# Editing a nanobody against a DUF2513 domain-containing protein

The target was a DUF2513 domain-containing protein from Betaproteobacteria.

Target sequence: MTRDMDLVREILLAIDGHERGYAPQQMKFEGFTDEQIGYHVYILGQAGLLEVADASSIDGSSPKAIPINLTWAGHEFLANAREQSHWLQAKKLMKGAGEGSFQIWQSVLTKVVMNSLGL

Starting nanobody, numbered sequentially along the chain: QVQLQESGGGLVQPGGSLRLSCAASGRTISDYDASWFRQAPGKEREFVATAVVKYGRTFYADSVQGRFTVSRDNAKNTVYLQMNSLKPEDTAVYYCAISQELGPGRFLKYWGQGTQVTVSS

All structures and outcomes here were predicted by computation, and none was tested experimentally.

## Serine 35 to alanine, phenylalanine 59 to serine, phenylalanine 107 to arginine

In the starting binder, Ser35 in CDR1 grazed target Asp54, Phe59 in CDR2 rested on target Ile66, and Phe107 in CDR3 covered target Val52, Ala53 and Asp54. Replacing all three was predicted to impair binding severely. No reliable pose emerged, perhaps because both aromatic rings were lost together.

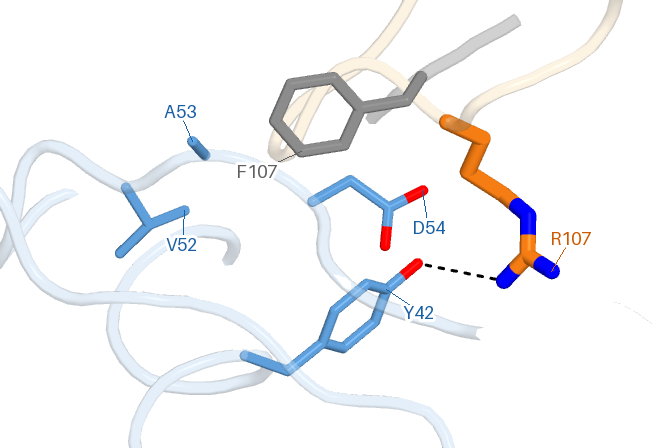
Phenylalanine 107 to arginine near target Tyr42, Val52, Ala53 and Asp54, with the old side chain gray, the new one orange and target residues blue. In every panel, a dashed line is a polar contact in that particular model; some don't hold up in repeat predictions, and the text doesn't count them.

## Threonine 50 to alanine, arginine 57 to isoleucine, glycine 105 to lysine

Binder Thr50 brushed target Ile66, binder Arg57 leaned on target Tyr22, and binder Gly105 skimmed the target's helical Tyr42, Gly45 and Gln46. This mutant was also expected to hurt badly compared with the start. Its placement was too uncertain for contacts to explain why.

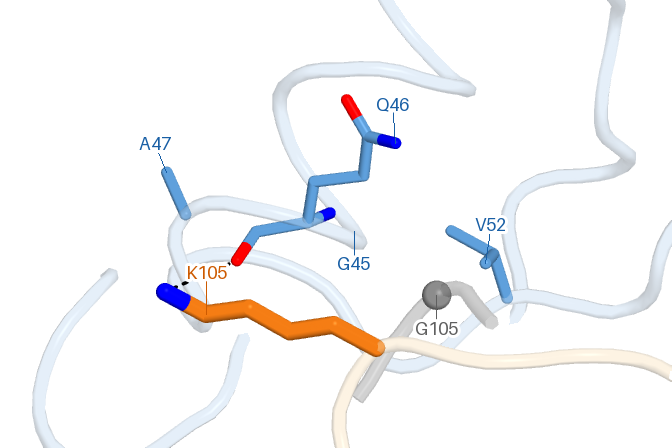
Glycine 105 to lysine beside target Gly45, Gln46, Ala47 and Val52.

## Tyrosine 55 to phenylalanine, phenylalanine 59 to leucine

The binder's Tyr55, in CDR2, had no consistent partner, while its Phe59 met target Ile66. Predicted binding hardly changed, and the starting design was retained. Phe55 reached target Tyr22 and Leu59 touched target Gln25 and Ile66, suggesting that an aliphatic side chain could stand in for the ring at 59.

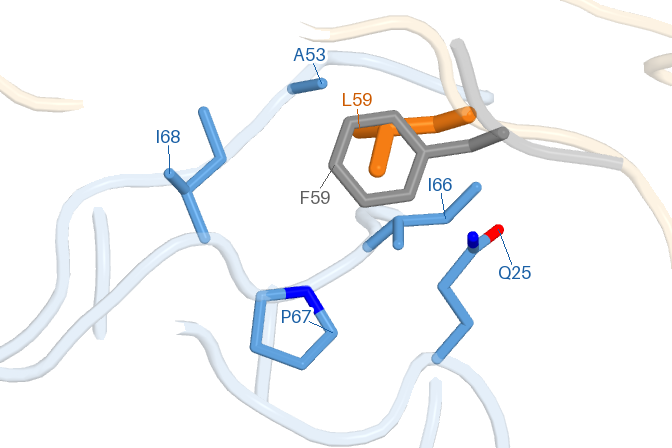
Phenylalanine 59 to leucine near target Gln25, Ile66 and Ile68.

## Threonine 50 to valine, phenylalanine 59 to tyrosine

Both original binder residues faced target Ile66, Thr50 only marginally. The pair of edits was predicted to improve binding and gave the best design so far. Tyr59 kept the Ile66 contact, Val50 had no lasting partner, and binder Val52 reached target Ile68. Subtle repacking of CDR2 may have been responsible.

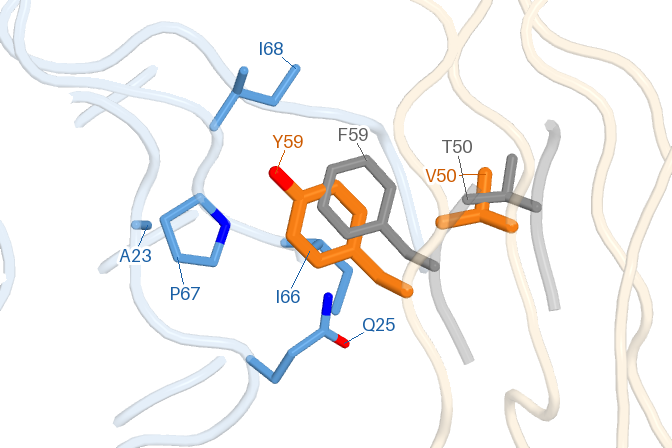
Phenylalanine 59 to tyrosine and threonine 50 to valine near target Gln25, Ile66 and Ile68.

## Arginine 57 to phenylalanine, glutamate 101 to lysine

Binder Arg57 lay against target Tyr22, and Glu101 in CDR3 sat near the similarly charged target Glu51. These edits were expected to help, and both were carried forward. Phe57 spanned target Tyr22 and Ile68, Lys101 formed a salt bridge with Glu51, and binder Tyr59 gained a hydrogen bond to the target's Gln25 backbone. Broader hydrophobic contact and the exchange of repulsion for attraction could each have contributed.

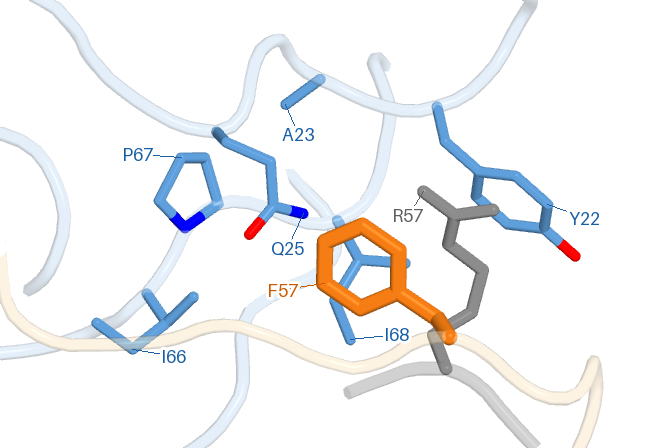
Arginine 57 to phenylalanine near target Tyr22, Ile66 and Ile68.

## Threonine 58 to alanine, glycine 105 to phenylalanine

Binder Thr58 hydrogen-bonded through its backbone to target Gln25, while binder Gly105 lay lightly against the target helix. The mutant was predicted to impair binding relative to the best design so far. Ala58 preserved the backbone bond and Phe105 met target Gln46, but the binder's Lys101 salt bridge, Tyr59 hydrogen bond and Phe57 contact with target Ile68 disappeared. The added bulk may have displaced the binder.

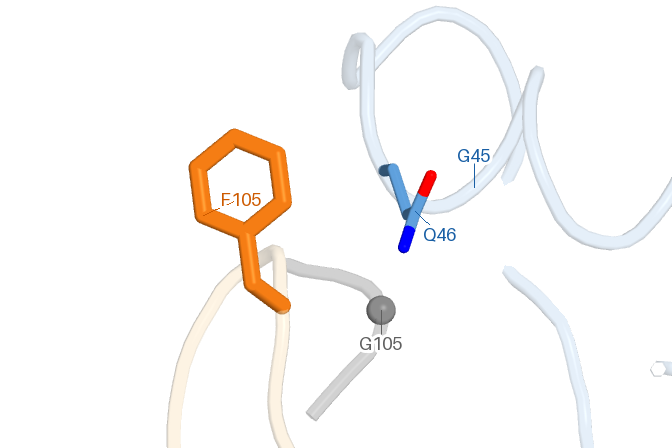
Glycine 105 to phenylalanine beside target Gly45 and Gln46.

## Aspartate 33 to tyrosine, lysine 109 to glutamine

Asp33 in CDR1 scarcely reached target Ala53. Lys109 in CDR3 formed a salt bridge with target Asp54 and a hydrogen bond to the target's Ser56 backbone. Changing both was expected to hurt greatly. Although Tyr33 hydrogen-bonded to target Glu51 and touched Ala53 and Ile68, neutral Gln109 only grazed the lysine's partners. Either the lost charge pair or a disturbed CDR1 could have outweighed the gains.

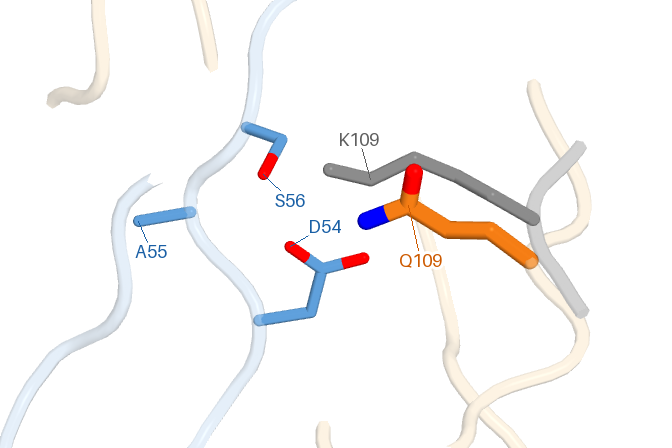
Lysine 109 to glutamine near target Asp54, Ala55 and Ser56.

## Phenylalanine 57 to arginine, tyrosine 59 to phenylalanine

Binder Phe57 bridged target Tyr22 and Ile68, and binder Tyr59 engaged target Gln25 and Ile66. Restoring the starting residues was predicted to impair binding. Arg57 lost Ile68, and Phe59, lacking a hydroxyl, lost the bond to Gln25. Because Lys101 remained, these CDR2 positions appeared to matter in their own right.

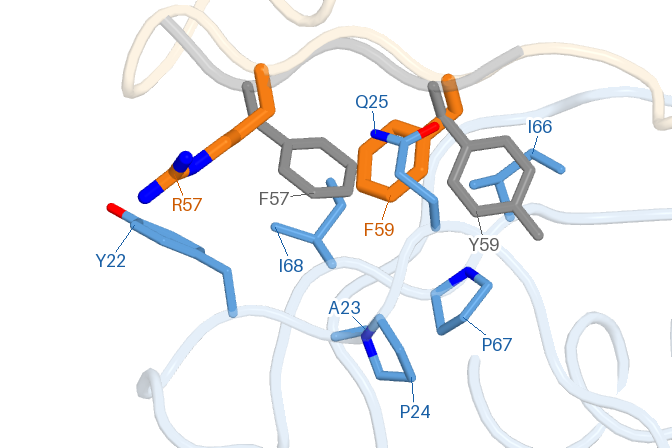
Tyrosine 59 to phenylalanine and phenylalanine 57 to arginine near target Tyr22, Gln25, Ile66 and Ile68.

## Tyrosine 59 to glutamine

Binder Tyr59 combined a bond to the target's Gln25 backbone with packing against Gln25 and Ile66. Glutamine was expected to make little difference, so tyrosine stayed. The amide bonded to the backbone of target Pro24 and Gln25 while the packing persisted, implying that the ring was dispensable.

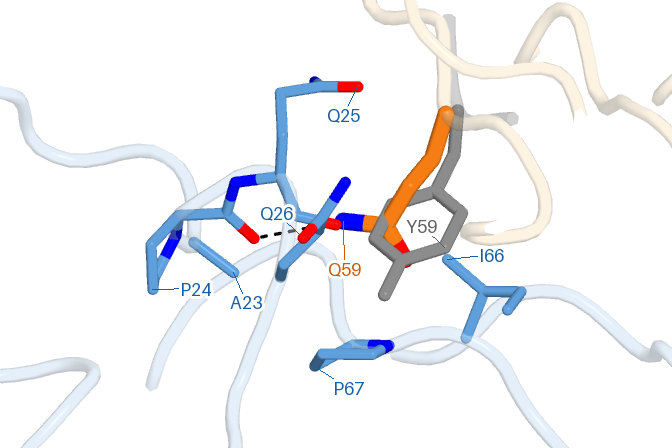
Tyrosine 59 to glutamine near target Pro24, Gln25 and Ile66.

## Aspartate 33 to methionine, glycine 105 to tryptophan

Binder Asp33 and Gly105 made only glancing contact, with target Ala53 and the target helix respectively. Enlarging both was predicted to impair binding sharply. Met33 settled against Ala53, and Trp105 touched target Gln46 and bonded to its backbone, but binder Phe107 lost Ala53. The small originals may have supported loop shapes that these replacements could not.

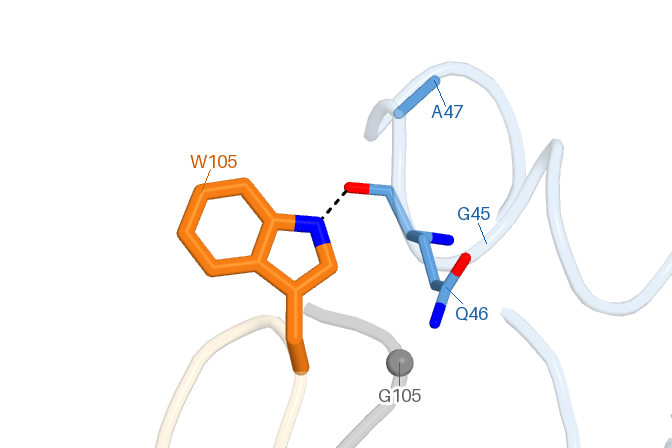
Glycine 105 to tryptophan beside target Gly45, Gln46 and Ala47.

## Tyrosine 55 to leucine, lysine 109 to histidine

In the best design so far, Tyr55 rested on target Tyr22, and Lys109 held target Asp54 and Ser56. Together the edits were expected to hurt considerably. Leu55 still met Tyr22, but His109 offered just a hydrogen bond to Asp54, and the binder's framework Phe37 lost target Ala55 and Ser56. Shorter and mostly uncharged, histidine probably secured this target loop less well.

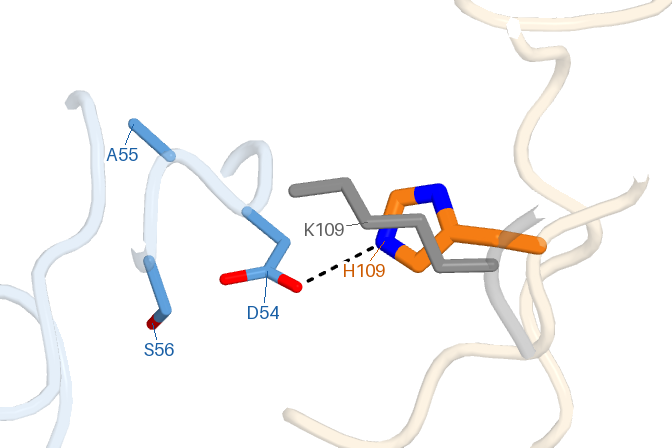
Lysine 109 to histidine near target Asp54, Ala55 and Ser56.

## Threonine 58 to serine, tyrosine 59 to asparagine, phenylalanine 107 to tyrosine

Binder Thr58 and Tyr59 both bonded to target Gln25, while binder Phe107 covered target Val52 through Asp54. This mutant was predicted to improve binding and became the best design so far. Ser58 and Asn59 kept the Gln25 bonds, and Tyr107 lay against Asp54. Binder Tyr55 reached target Ile68, and the backbone of binder Gly105 bonded to target Tyr42. Both loops may have seated better, though no single edit could be credited.

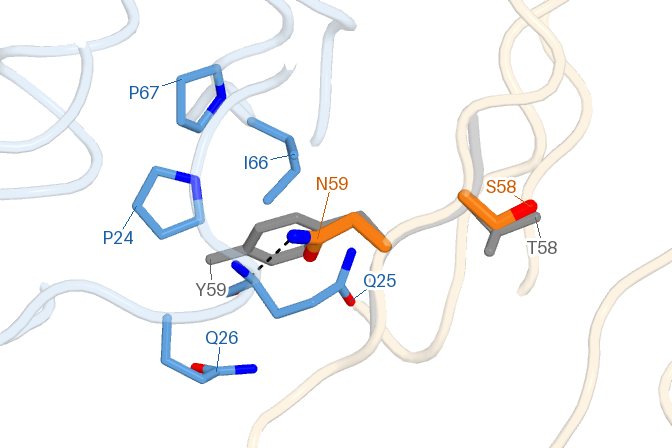
Tyrosine 59 to asparagine and threonine 58 to serine near target Pro24, Gln25, Gln26 and Ile66.

## Serine 99 to leucine, tyrosine 107 to tryptophan

In CDR3, Ser99 brushed target Asp54 and Tyr107 pressed against it. The larger residues were expected to hurt. Both touched Asp54, and Trp107 extended to target Val52 and Ala53, yet binder Pro104 lost target Gln46 and binder Tyr55 lost target Ile68. Crowding around the aspartate may have shifted the binder.

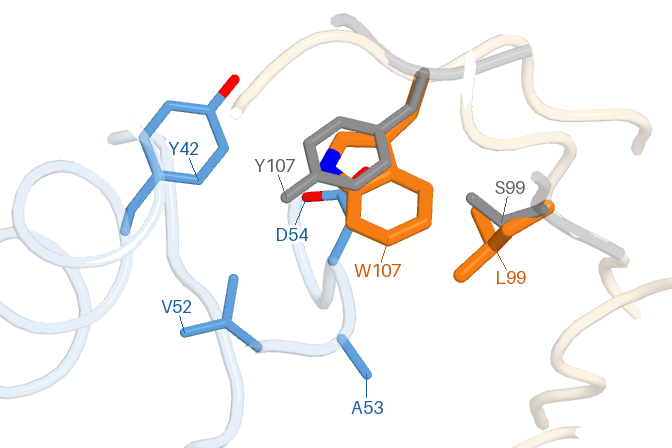
Tyrosine 107 to tryptophan and serine 99 to leucine near target Tyr42, Val52, Ala53 and Asp54.

## Tyrosine 55 to aspartate, asparagine 59 to phenylalanine, tyrosine 107 to arginine

Binder Tyr55 contacted target Tyr22 and Ile68, Asn59 bonded to the target's Gln25 backbone, and Tyr107 flanked target Asp54. A large impairment of binding was predicted for this mutant. Arg107 gained a salt bridge with Asp54, but Asp55 hardly met Tyr22 and Phe59 lost the hydrogen bond. The new charge pair apparently could not compensate.

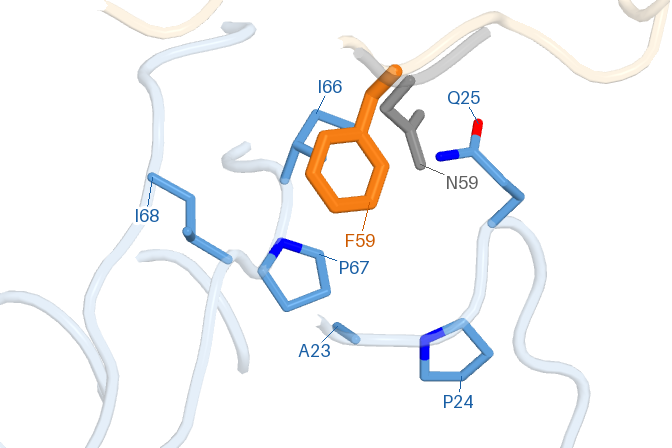
Asparagine 59 to phenylalanine near target Pro24, Gln25 and Ile66.

## Tyrosine 55 to leucine

Binder Tyr55 lay against target Tyr22 and Ile68 and bonded to Tyr22 through its backbone. Leucine alone was expected to help, and it was carried forward. It only skimmed both partners, while the binder's framework Glu44 gained a hydrogen bond to target Ser61. The local contacts did not explain the gain. The result did point to His109 as the likelier culprit in the earlier leucine mutant, although the background differed.

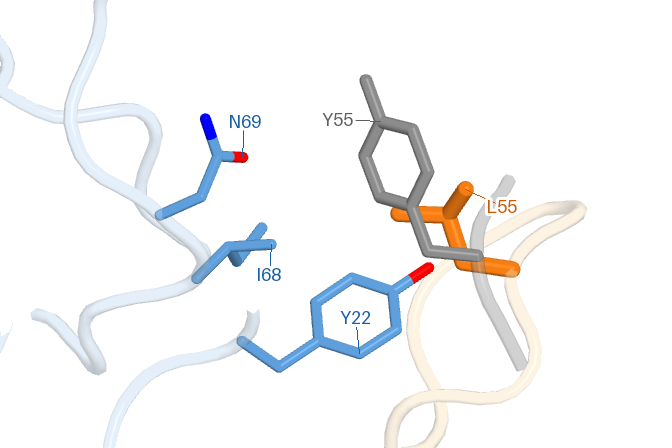
Tyrosine 55 to leucine near target Tyr22, Ile68 and Asn69.

## Aspartate 33 to proline

Binder Asp33 made only faint contact with target Ala53. Even so, this single edit was predicted to impair binding severely. Pro33 had no regular partner, and the distant bond between binder Glu44 and target Ser61 vanished. Since mutants with tyrosine or methionine here also fared poorly, the aspartate may have helped organize the binder's loops.

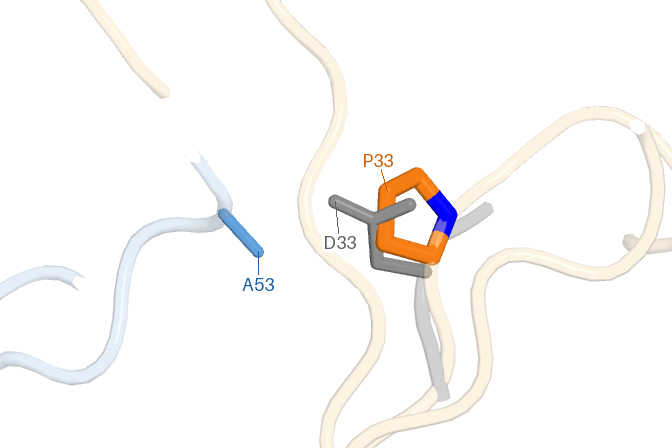
Aspartate 33 to proline near target Ala53.

## Phenylalanine 57 to tyrosine, asparagine 59 to alanine, lysine 101 to asparagine

The binder's Phe57 spanned target Tyr22 and Ile68, its Asn59 bonded to target Gln25, and its Lys101 paired with target Glu51. Replacing them was expected to hurt markedly. Tyr57 left its hydrophobic partners, Ala59 kept only target Ile66, and Asn101 reduced the salt bridge to a hydrogen bond. Binder Lys54 paired with Glu51 instead, apparently without offsetting these losses.

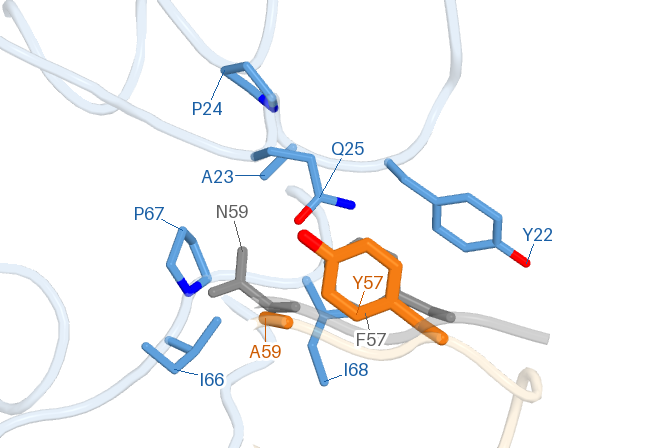
Phenylalanine 57 to tyrosine and asparagine 59 to alanine near target Tyr22, Gln25, Ile66 and Ile68.

## What the predictions favor

The best design overall carried Val50, Leu55, Phe57, Ser58, Asn59, Lys101 and Tyr107. It had a confidently modelled interface and was predicted to bind far better than the start.

Final sequence: QVQLQESGGGLVQPGGSLRLSCAASGRTISDYDASWFRQAPGKEREFVAVAVVKLGFSNYADSVQGRFTVSRDNAKNTVYLQMNSLKPEDTAVYYCAISQKLGPGRYLKYWGQGTQVTVSS

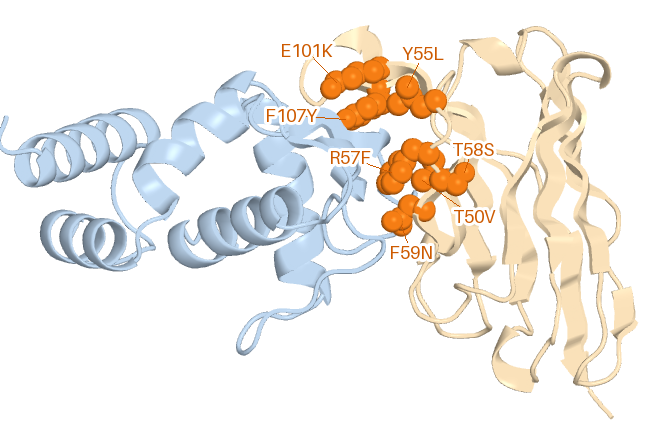
The whole final complex, with the target pale blue, the binder pale orange and side chains that differ from the start as orange spheres.

In CDR2, the predictions favored phenylalanine at 57 against target Tyr22 and Ile68, and leucine over tyrosine at 55. Position 59 suited a side chain able to touch target Ile66 while hydrogen-bonding to the Gln25 backbone, as asparagine, glutamine and tyrosine did.

In CDR3, they favored lysines at 101 and 109, opposite target Glu51 and Asp54, with tyrosine or phenylalanine at 107 and glycine at 105 beside the target helix. The unedited framework residues Phe37, Gln39, Glu44, Arg45, Phe47 and Trp111 held the target loop from Ala55 to Ser61.

The predictions argued against replacing binder Asp33, enlarging Gly105, neutralizing either lysine, adding bulk at both 99 and 107, or putting arginine at 107. Of these, only the Asp33 warning rested on an edit made alone.